Swaps in a nanobody designed against a bacterial GTP pyrophosphokinase

The target was a bacterial GTP pyrophosphokinase, and the sequence used may represent just one domain of the enzyme.

Target sequence: MRIDFFKNHIFAFTPKGDIIDFPEEATPVDFAYAIHSEVGNRTMGAKADGNIVPLNYNIKNGQVIEILTSKENKKPSRDWLRFVKTSLAKSHIKKAIKESGLA

Starting nanobody (VHH, 126 residues): EVQLQASGGGLVQAGGSLRLSCAASGRTSSISLMAWFRQAPGKEREFVTAISLSGGFTSYTDSVKGRFTISRDNAKNTVYLEMNSLKPEDTAVYYCATTGPGTGGGIRNEENVAYWGQGTQVTVSS

Here is the predicted structure of the unmutated complex.
């Protein structure tokens, strides 16, 4: 059954109050890539409304999401592809994994 | 496809007010956020404000907080920007913009904008 014409989406905020639109069930990794690809790639953890949450957490409408990042360059996990919902996050994760030179 | 029509610009004295409108048409069911950007002469285009069409969540850049108010009329697929206490530095071409749902891109980043309207000029004389 395909999704109806009603758009199932949520809105979440950065700590500075910027608003970002996501599909239903979007995760902190999706949020991080929406900020910037380097923020996404460096993601180590997240807080939702001040509480630590796992990276596969489903963000709730209206929450403030803070992304915790590494100071060092790092690569995203392939496992993130199992739960991210946005094409933006998927594209950046795949690109970063390719460019990491794991071969 | 979505078409955005911005209107309501003009010339106003410092301290004055203007109301901008942005009407959306076409596949409006694909719109989730509507925003205003502006571009001053010689500067890059910058985010001003946004509103979610579901839930009415708003965001403002710091320089306009308390002076500008974004609102929506979902029945008309239109958002409004009430601009009060205008300053010469608010002079710019104002563009309305939207993102589609499910992209995951923040509206603040203009690379994630799906559709742009034509600009409307706002000029604030000192």
């Amino acid at each position: 059954m395909r999704i109806d014409f009603f758009k199932n989406h949520i809105f979440a905020f950065t700590p500075k109050g910027d608003i970002i639109d996501f599909p239903e069930e979007a995760t902190p990794v999706d949020f991080a890539y929406a900020i910037h690809s380097e923020v996404g790639n460096r993601t180590m953890g997240a807080k939702a409304d001040g509480n630590i949450v796992p990276l596969n957490y489903n963000i709730k409408n209206g929450q403030v999401i803070e992304i915790l990042t590494s100071k060092e360059n790092k690569k995203p996990s392939r496992d993130w592809l199992r739960f991210v919902k946005t094409s933006l996050a998927k594209s950046h994760i795949k690109k970063a994994i390719k460019e990491s030179g794991l071969a | 496809e979505v078409q955005l029509q911005a209107s309501g610009g003009g010339l106003v004295q410092a301290g004055g007010s203007l109301r901008l409108s942005c009407a959306a048409s076409g596949r409006t069911s694909s719109i989730s956020l509507m925003a205003w950007f502006r571009q001053a002469p010689g500067k890059e285009r910058e985010f001003v404000t946004a509103i979610s069409l579901s839930g009415g969540f708003t965001s403002y850049t710091d320089s306009v907080k308390g002076r500008f108010t974004i609102s929506r009329d979902n029945a008309k697929n239109t958002v409004y920007l009430e601009m009060n206490s205008l300053k010469p530095e608010d002079t710019a071409v104002y563009y309305c913009a939207t993102t589609g749902p499910g992209t995951g891109g923040g509206i603040r980043n203009e690379e994630n904008v799906a559709y742009w309207g034509q600009g409307t000029q706002v000029t604030v004389s000192s």

The site lay mostly on target strands, which supplied H9, F11, F13 and the stretch from G17 to P23. Loop residues K16, N61 and G62 and helix residues A34 and L88 completed it. Numbering runs sequentially along each chain and follows no antibody scheme.

All structures and binding changes described here were predicted by computation, not observed in experiments. In each round, a script made one or two swaps in the working design, meaning the best nanobody so far.

Round 1 made the swap L33Y in the nanobody's CDR1. The starting design could not be placed reliably on the target, so L33 had no known partners. The variant was predicted to underperform the working design. It had no reliable placement either, leaving the cost of the tyrosine unexplained.

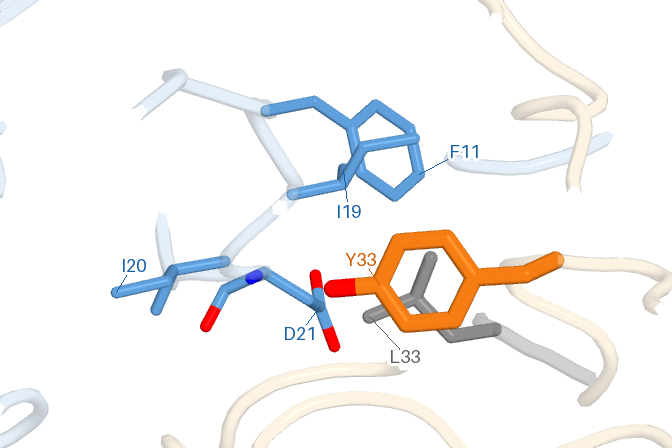
L33Y, with the old side chain in gray, the new one in orange and target residues F11, I19, I20 and D21 in blue. Only one of the repeated predictions is pictured each time, with dashes for its possible hydrogen bonds; some don't hold up in repeat predictions, and the text doesn't count them.

Round 2 combined S32E in CDR1 with T103L in CDR3, both at positions without defined contacts. The result was a decline in predicted binding. The complex stayed uncertain, and the added charge could not be judged apart from the added leucine.

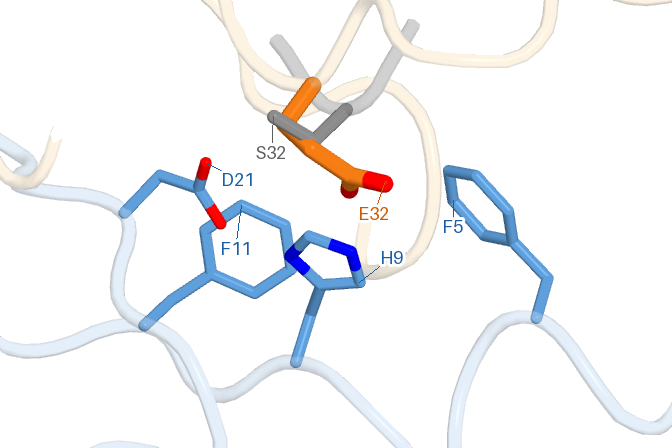
S32E with target residues F5, H9, F11 and D21.

Round 3 paired S29T in CDR1 with I107A in CDR3, again with no contacts to go on. This nanobody was expected to stick about as well as the working design. It found no clear position on the target, and neither swap was kept.

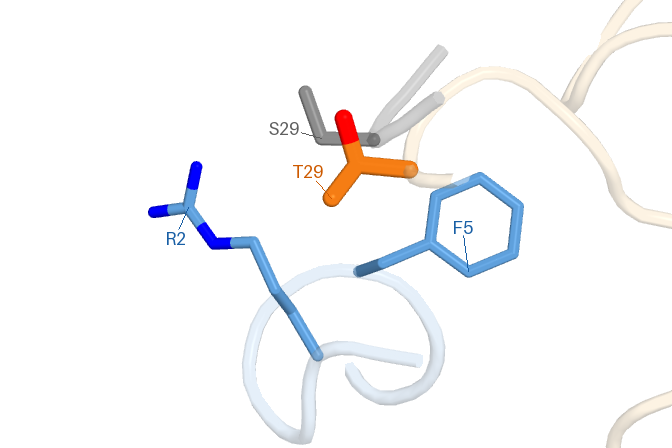
S29T with target residues R2 and F5.

Round 4 tried S59K in CDR2 and I107L in CDR3, replacing residues whose partners were unknown. Together they reduced predicted affinity. There was no dependable structure to show which swap mattered.

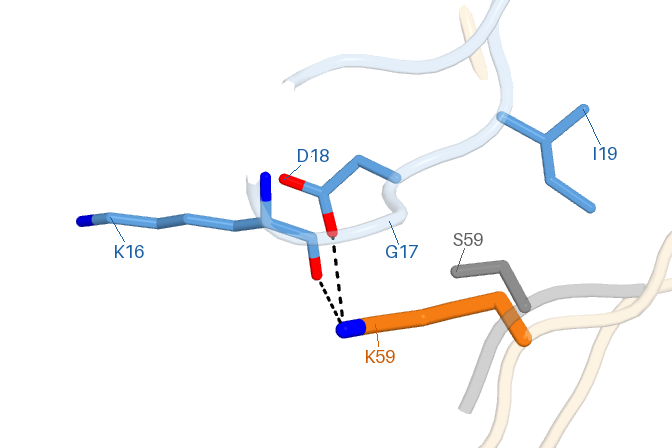
S59K with target residues K16, G17, D18 and I19.

Round 5 used S52R to replace a small CDR2 serine, with no assigned contacts, by a long, positively charged arginine. The modelled binder fell short of the working design. Its placement remained unresolved and offered no explanation.

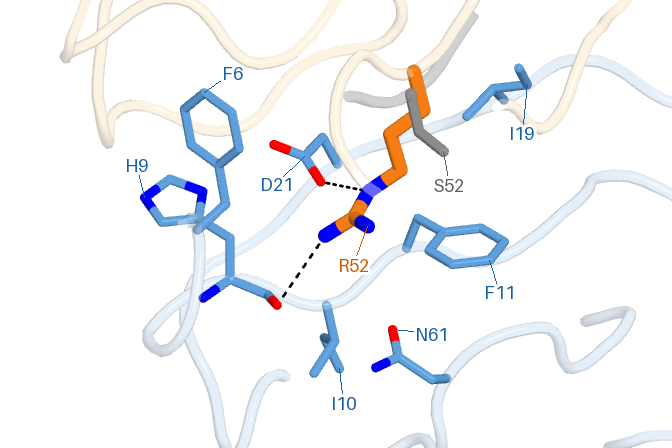
S52R with target residues including F11, I19, D21 and N61.

Round 6 introduced P101L in CDR3, exchanging a rigid proline of unknown contacts for a more flexible leucine. This brought no real shift in predicted binding. The nanobody still lacked a settled position, and the swap was set aside.

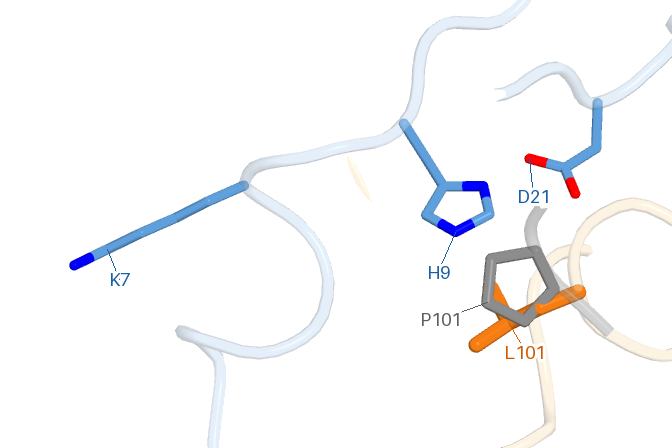
P101L with target residues K7, H9 and D21.

Round 7 made F57V, removing a CDR2 aromatic ring whose partners were undefined. The variant was predicted to stick less well than the working design. Valine offers less hydrophobic surface, but without a trustworthy complex that explanation was only a guess.

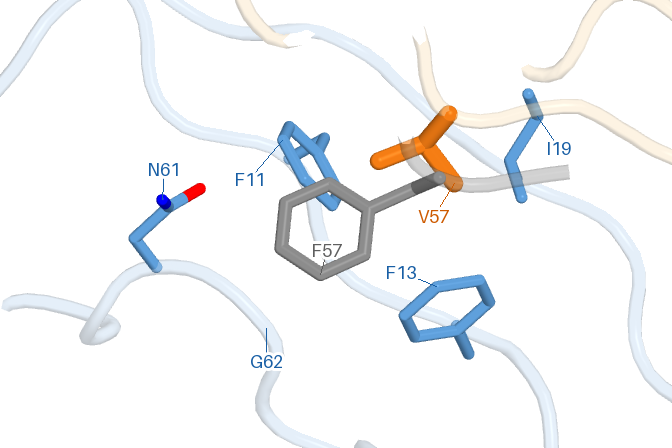
F57V with target residues F11, F13, I19, N61 and G62.

Round 8 combined S32A with P101L, neither original residue having established contacts. The pair left computed affinity about unchanged and was not carried forward. This variant could, however, be placed, with its A32 against target F11 and D21 and its L101 against target H9. Since P101L alone had given no clear placement, the alanine may have helped to define one.

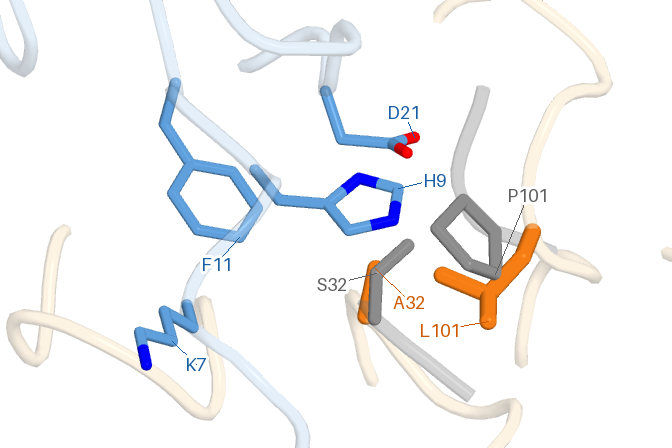
S32A and P101L with target residues K7, H9, F11 and D21.

Round 9 replaced two CDR3 glycines of the still unplaced starting design through G100L and G106P. The variant was predicted to outperform the working design and took its place. In the resulting complex, nanobody P106 rested against target D18 and I20, while L100 only grazed target D21. Replacing glycines restricts a loop's motion, so the pair may have steadied CDR3 while adding packing surface. Neither swap was tested alone.

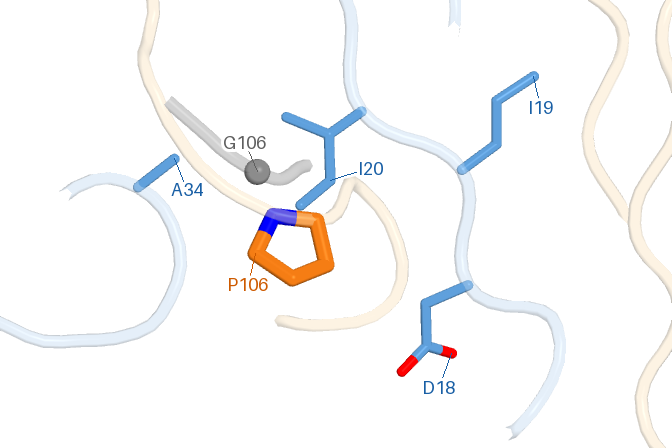
G106P with target residues D18, I19, I20 and A34.

Round 10 made S52I, at a serine that now sat against target F11. A large decline in predicted binding followed, and the nanobody lost its defined placement. A hydrophobic residue might seem a natural partner for phenylalanine, but there was probably too little room for a branched isoleucine.

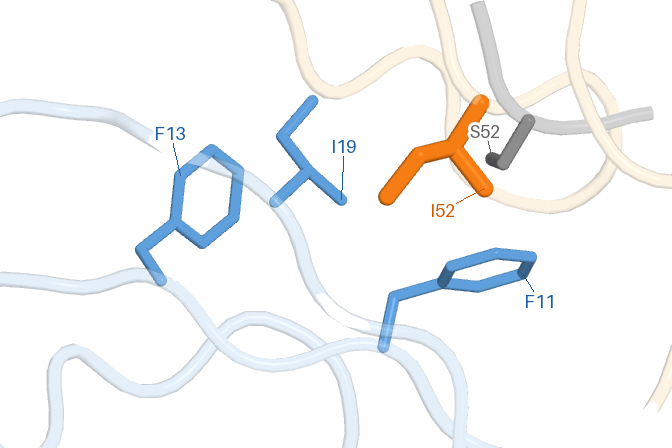
S52I with target residues F11, F13 and I19.

Round 11 joined S29L to S52K. Nanobody S29 had no consistent contact, whereas S52 touched target F11. The variant was expected to stick far worse than the working design, and it could not be positioned reliably. Crowding at position 52 would fit the arginine and isoleucine results, although S29L could also have contributed.

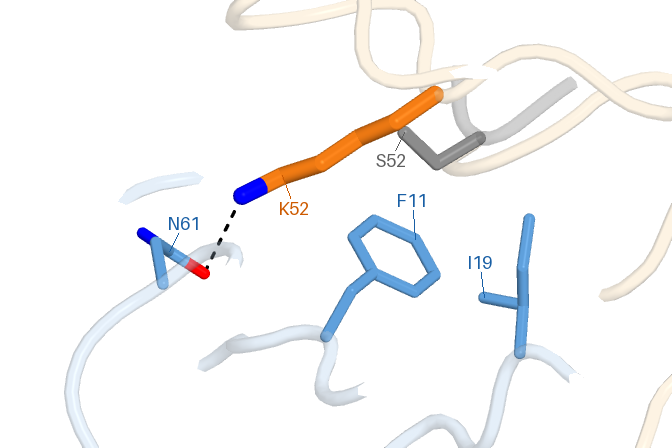
S52K with target residues F11, I19 and N61.

Round 12 tried S32Y with the CDR3 swap R108K. S32 had hydrogen-bonded to target D21, and R108 had lain against target D18 in a salt bridge. The pair sharply reduced predicted affinity and left no credible complex. Tyrosine may have been too bulky, and lysine, though still positive, may not have reproduced arginine's reach and geometry. The two effects could not be separated.

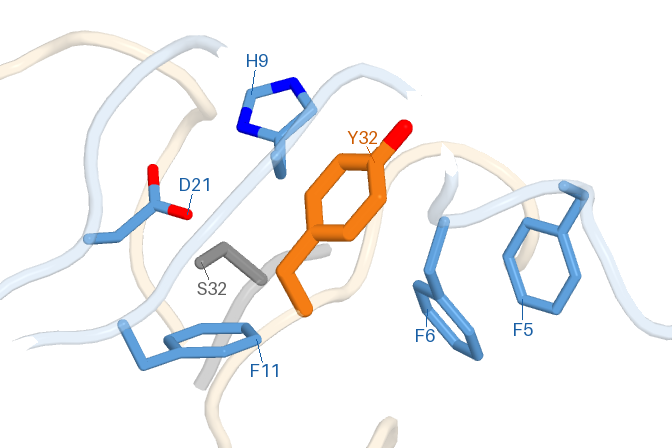
S32Y with target residues F5, F6, H9, F11 and D21.

Round 13 made G55S in CDR2, where the glycine had no lasting contact with the target. The modelled binder outperformed the working design, and the swap was kept. S55 leaned on target F11 and hydrogen-bonded to target N61, although nanobody P106 lost its packing against target D18. Serine seemed small enough to fit beside the ring while offering a polar group to the asparagine.

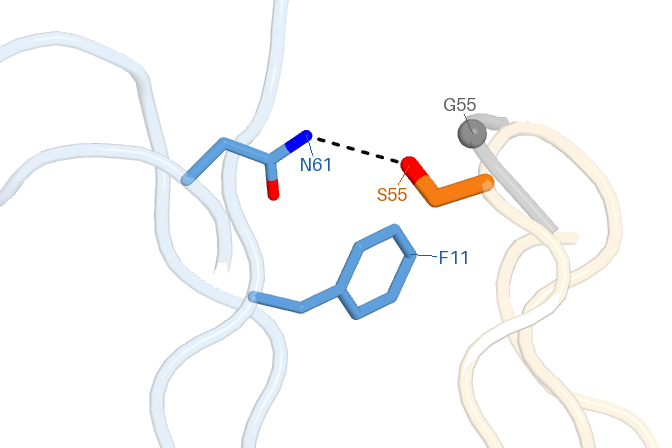
G55S with target residues F11 and N61.

Round 14 introduced two aromatic residues, S52Y and G104F. S52 had contacted target F11, and G104 in CDR3 had brushed target I20, D21, A34 and L88. Predicted binding declined steeply, and no clear placement survived. Enlarging position 52 had again accompanied a loss, though the ring at 104 might also have obstructed CDR3.

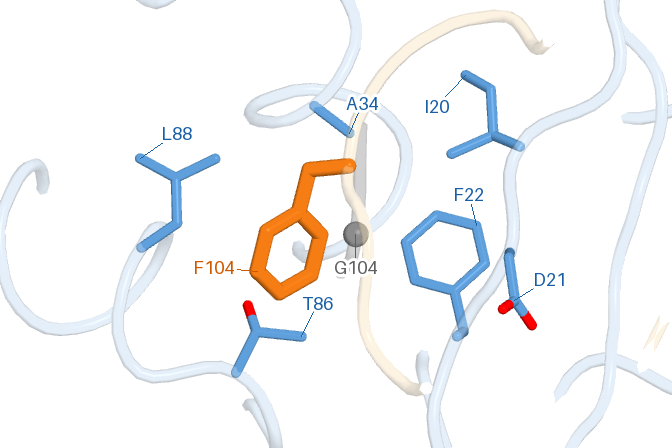
G104F with target residues including I20, D21, A34 and L88.

Round 15 made A50P at the start of CDR2, where alanine lightly touched target I19. This nanobody was predicted to stick far worse than the working design and had no dependable position. So faint a contact hardly explained the loss. Proline lacks a backbone NH and may have distorted the strand supporting the loop.

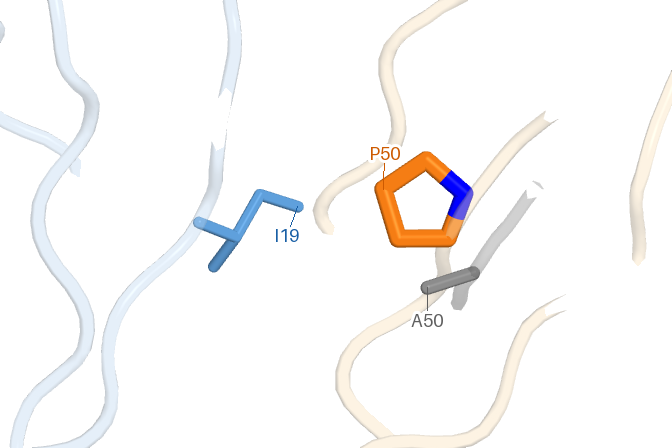
A50P with target residue I19.

Round 16 combined L33N and S59G. L33 had packed against target F11 and I19, while S59 had touched I19 and hydrogen-bonded to the backbone of target G17. The swaps greatly reduced computed affinity, and the nanobody sat differently on the target. N33 now bonded to the G17 backbone, and G59 only skimmed F11 and I19. The new bond apparently could not make up for the lost hydrophobic packing and serine contacts, though each swap's share was unknown.

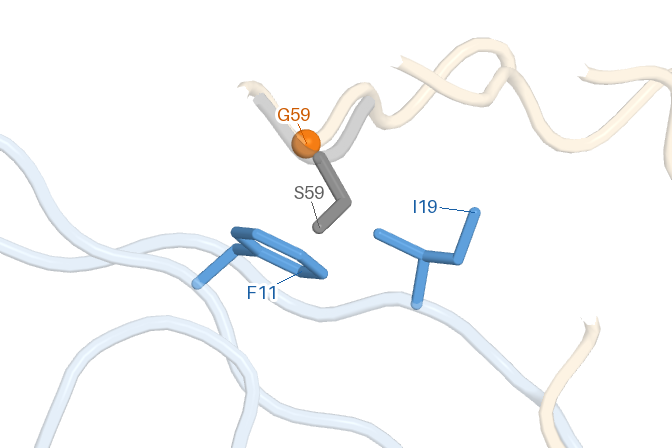
S59G with target residues F11 and I19, with the old binder laid onto the new pose.

Round 17 paired S32A with P106L. S32 had hydrogen-bonded to target D21, and P106 had rested on target I20. There was little shift in predicted binding, so the working design stayed. A32 lay against target F11 and D21, and L106 reached target D18 as well as I20. Either both swaps were tolerated, or extra packing offset the missing hydrogen bond.

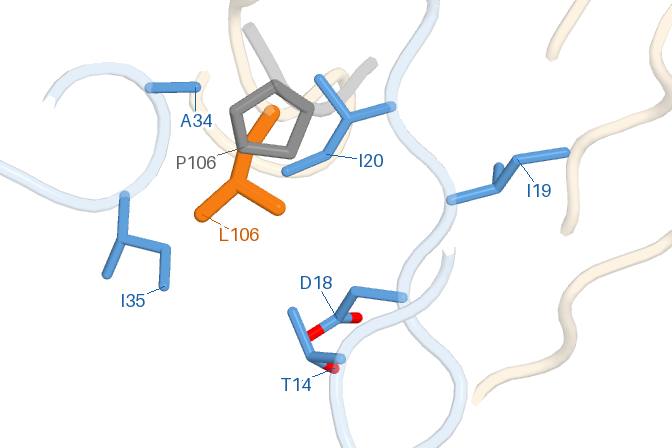
P106L with target residues including D18, I19, I20 and A34.

Round 18 made T103Q and G105L in CDR3. T103 had only grazed target D21, and G105 had marginal contact with target I20 and A34. The variant was expected to stick better than the working design and replaced it. Q103 formed a backbone-to-backbone hydrogen bond with target D21, while L105 just brushed target I20, D21 and L88. Because the new bond used main-chain atoms, the gain may have come from a better-seated loop, which either swap could have produced.

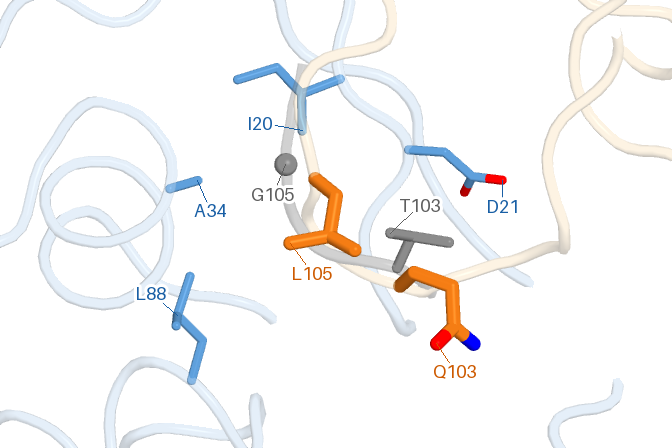
G105L and T103Q with target residues I20, D21, A34 and L88.

Round 19 tried S32F, replacing the serine that hydrogen-bonded to target D21. The variant was predicted to underperform the working design by a wide margin. F32 packed against target H9, but D21 lost both its bond to the serine and its backbone bond to nanobody Q103. The ring probably needed enough room to disturb CDR3 too, consistent with the earlier alanine and tyrosine variants.

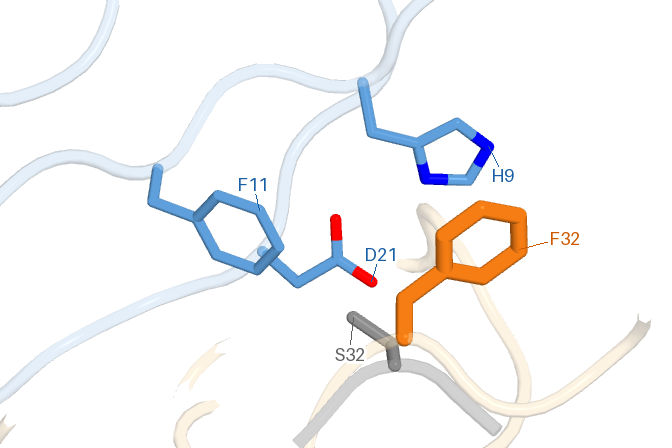
S32F with target residues H9, F11 and D21.

The best design came from round 18 and carried G55S, G100L, T103Q, G105L and G106P. Its predicted binding was far better than that of the start, with moderate confidence in the modelled interface.

Final nanobody: EVQLQASGGGLVQAGGSLRLSCAASGRTSSISLMAWFRQAPGKEREFVTAISLSSGFTSYTDSVKGRFTISRDNAKNTVYLEMNSLKPEDTAVYYCATTLPGQGLPIRNEENVAYWGQGTQVTVSS

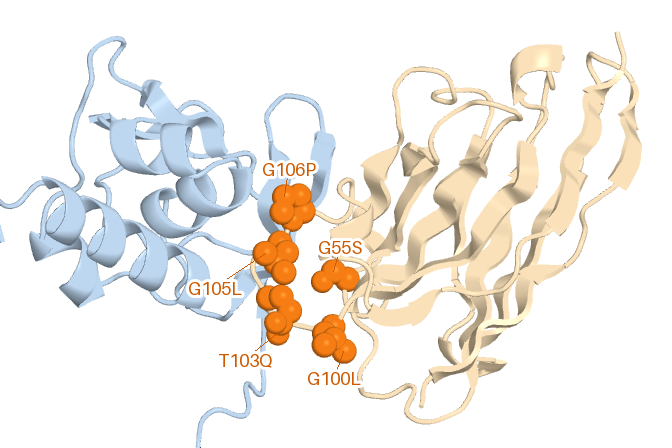
The final complex, with the target in pale blue, the nanobody in pale orange and side chains that differ from the start as orange spheres.

Overall, the predictions favored a binder that covered the target's hydrophobic strand residues with a mix of large nonpolar and small polar side chains. Nanobody L33 covered target F11 and I19, and the aromatic F57 spanned target F11, F13, N61 and G62. Serines fitted around them, with S52 against target F11, S55 bonded to target N61 and S59 bonded to the target's G17 backbone.

They also favored polar partners for the target's two aspartates. D21 took hydrogen bonds from nanobody S32 and from the backbone of G102, Q103 and G104, while D18 paired with the positive R108. Nearby, nanobody P106 supplied nonpolar packing against target I20 and A34, and leucine was tolerated there alongside S32A.

The clearest things to avoid, by these predictions, were side chains larger than serine at nanobody position 52, an aromatic ring at 32 and proline at 50. Replacing L33 or shrinking F57 also looked unfavorable. The case for keeping S59, G104 and R108 rested on their contacts and on paired swaps, and was less certain.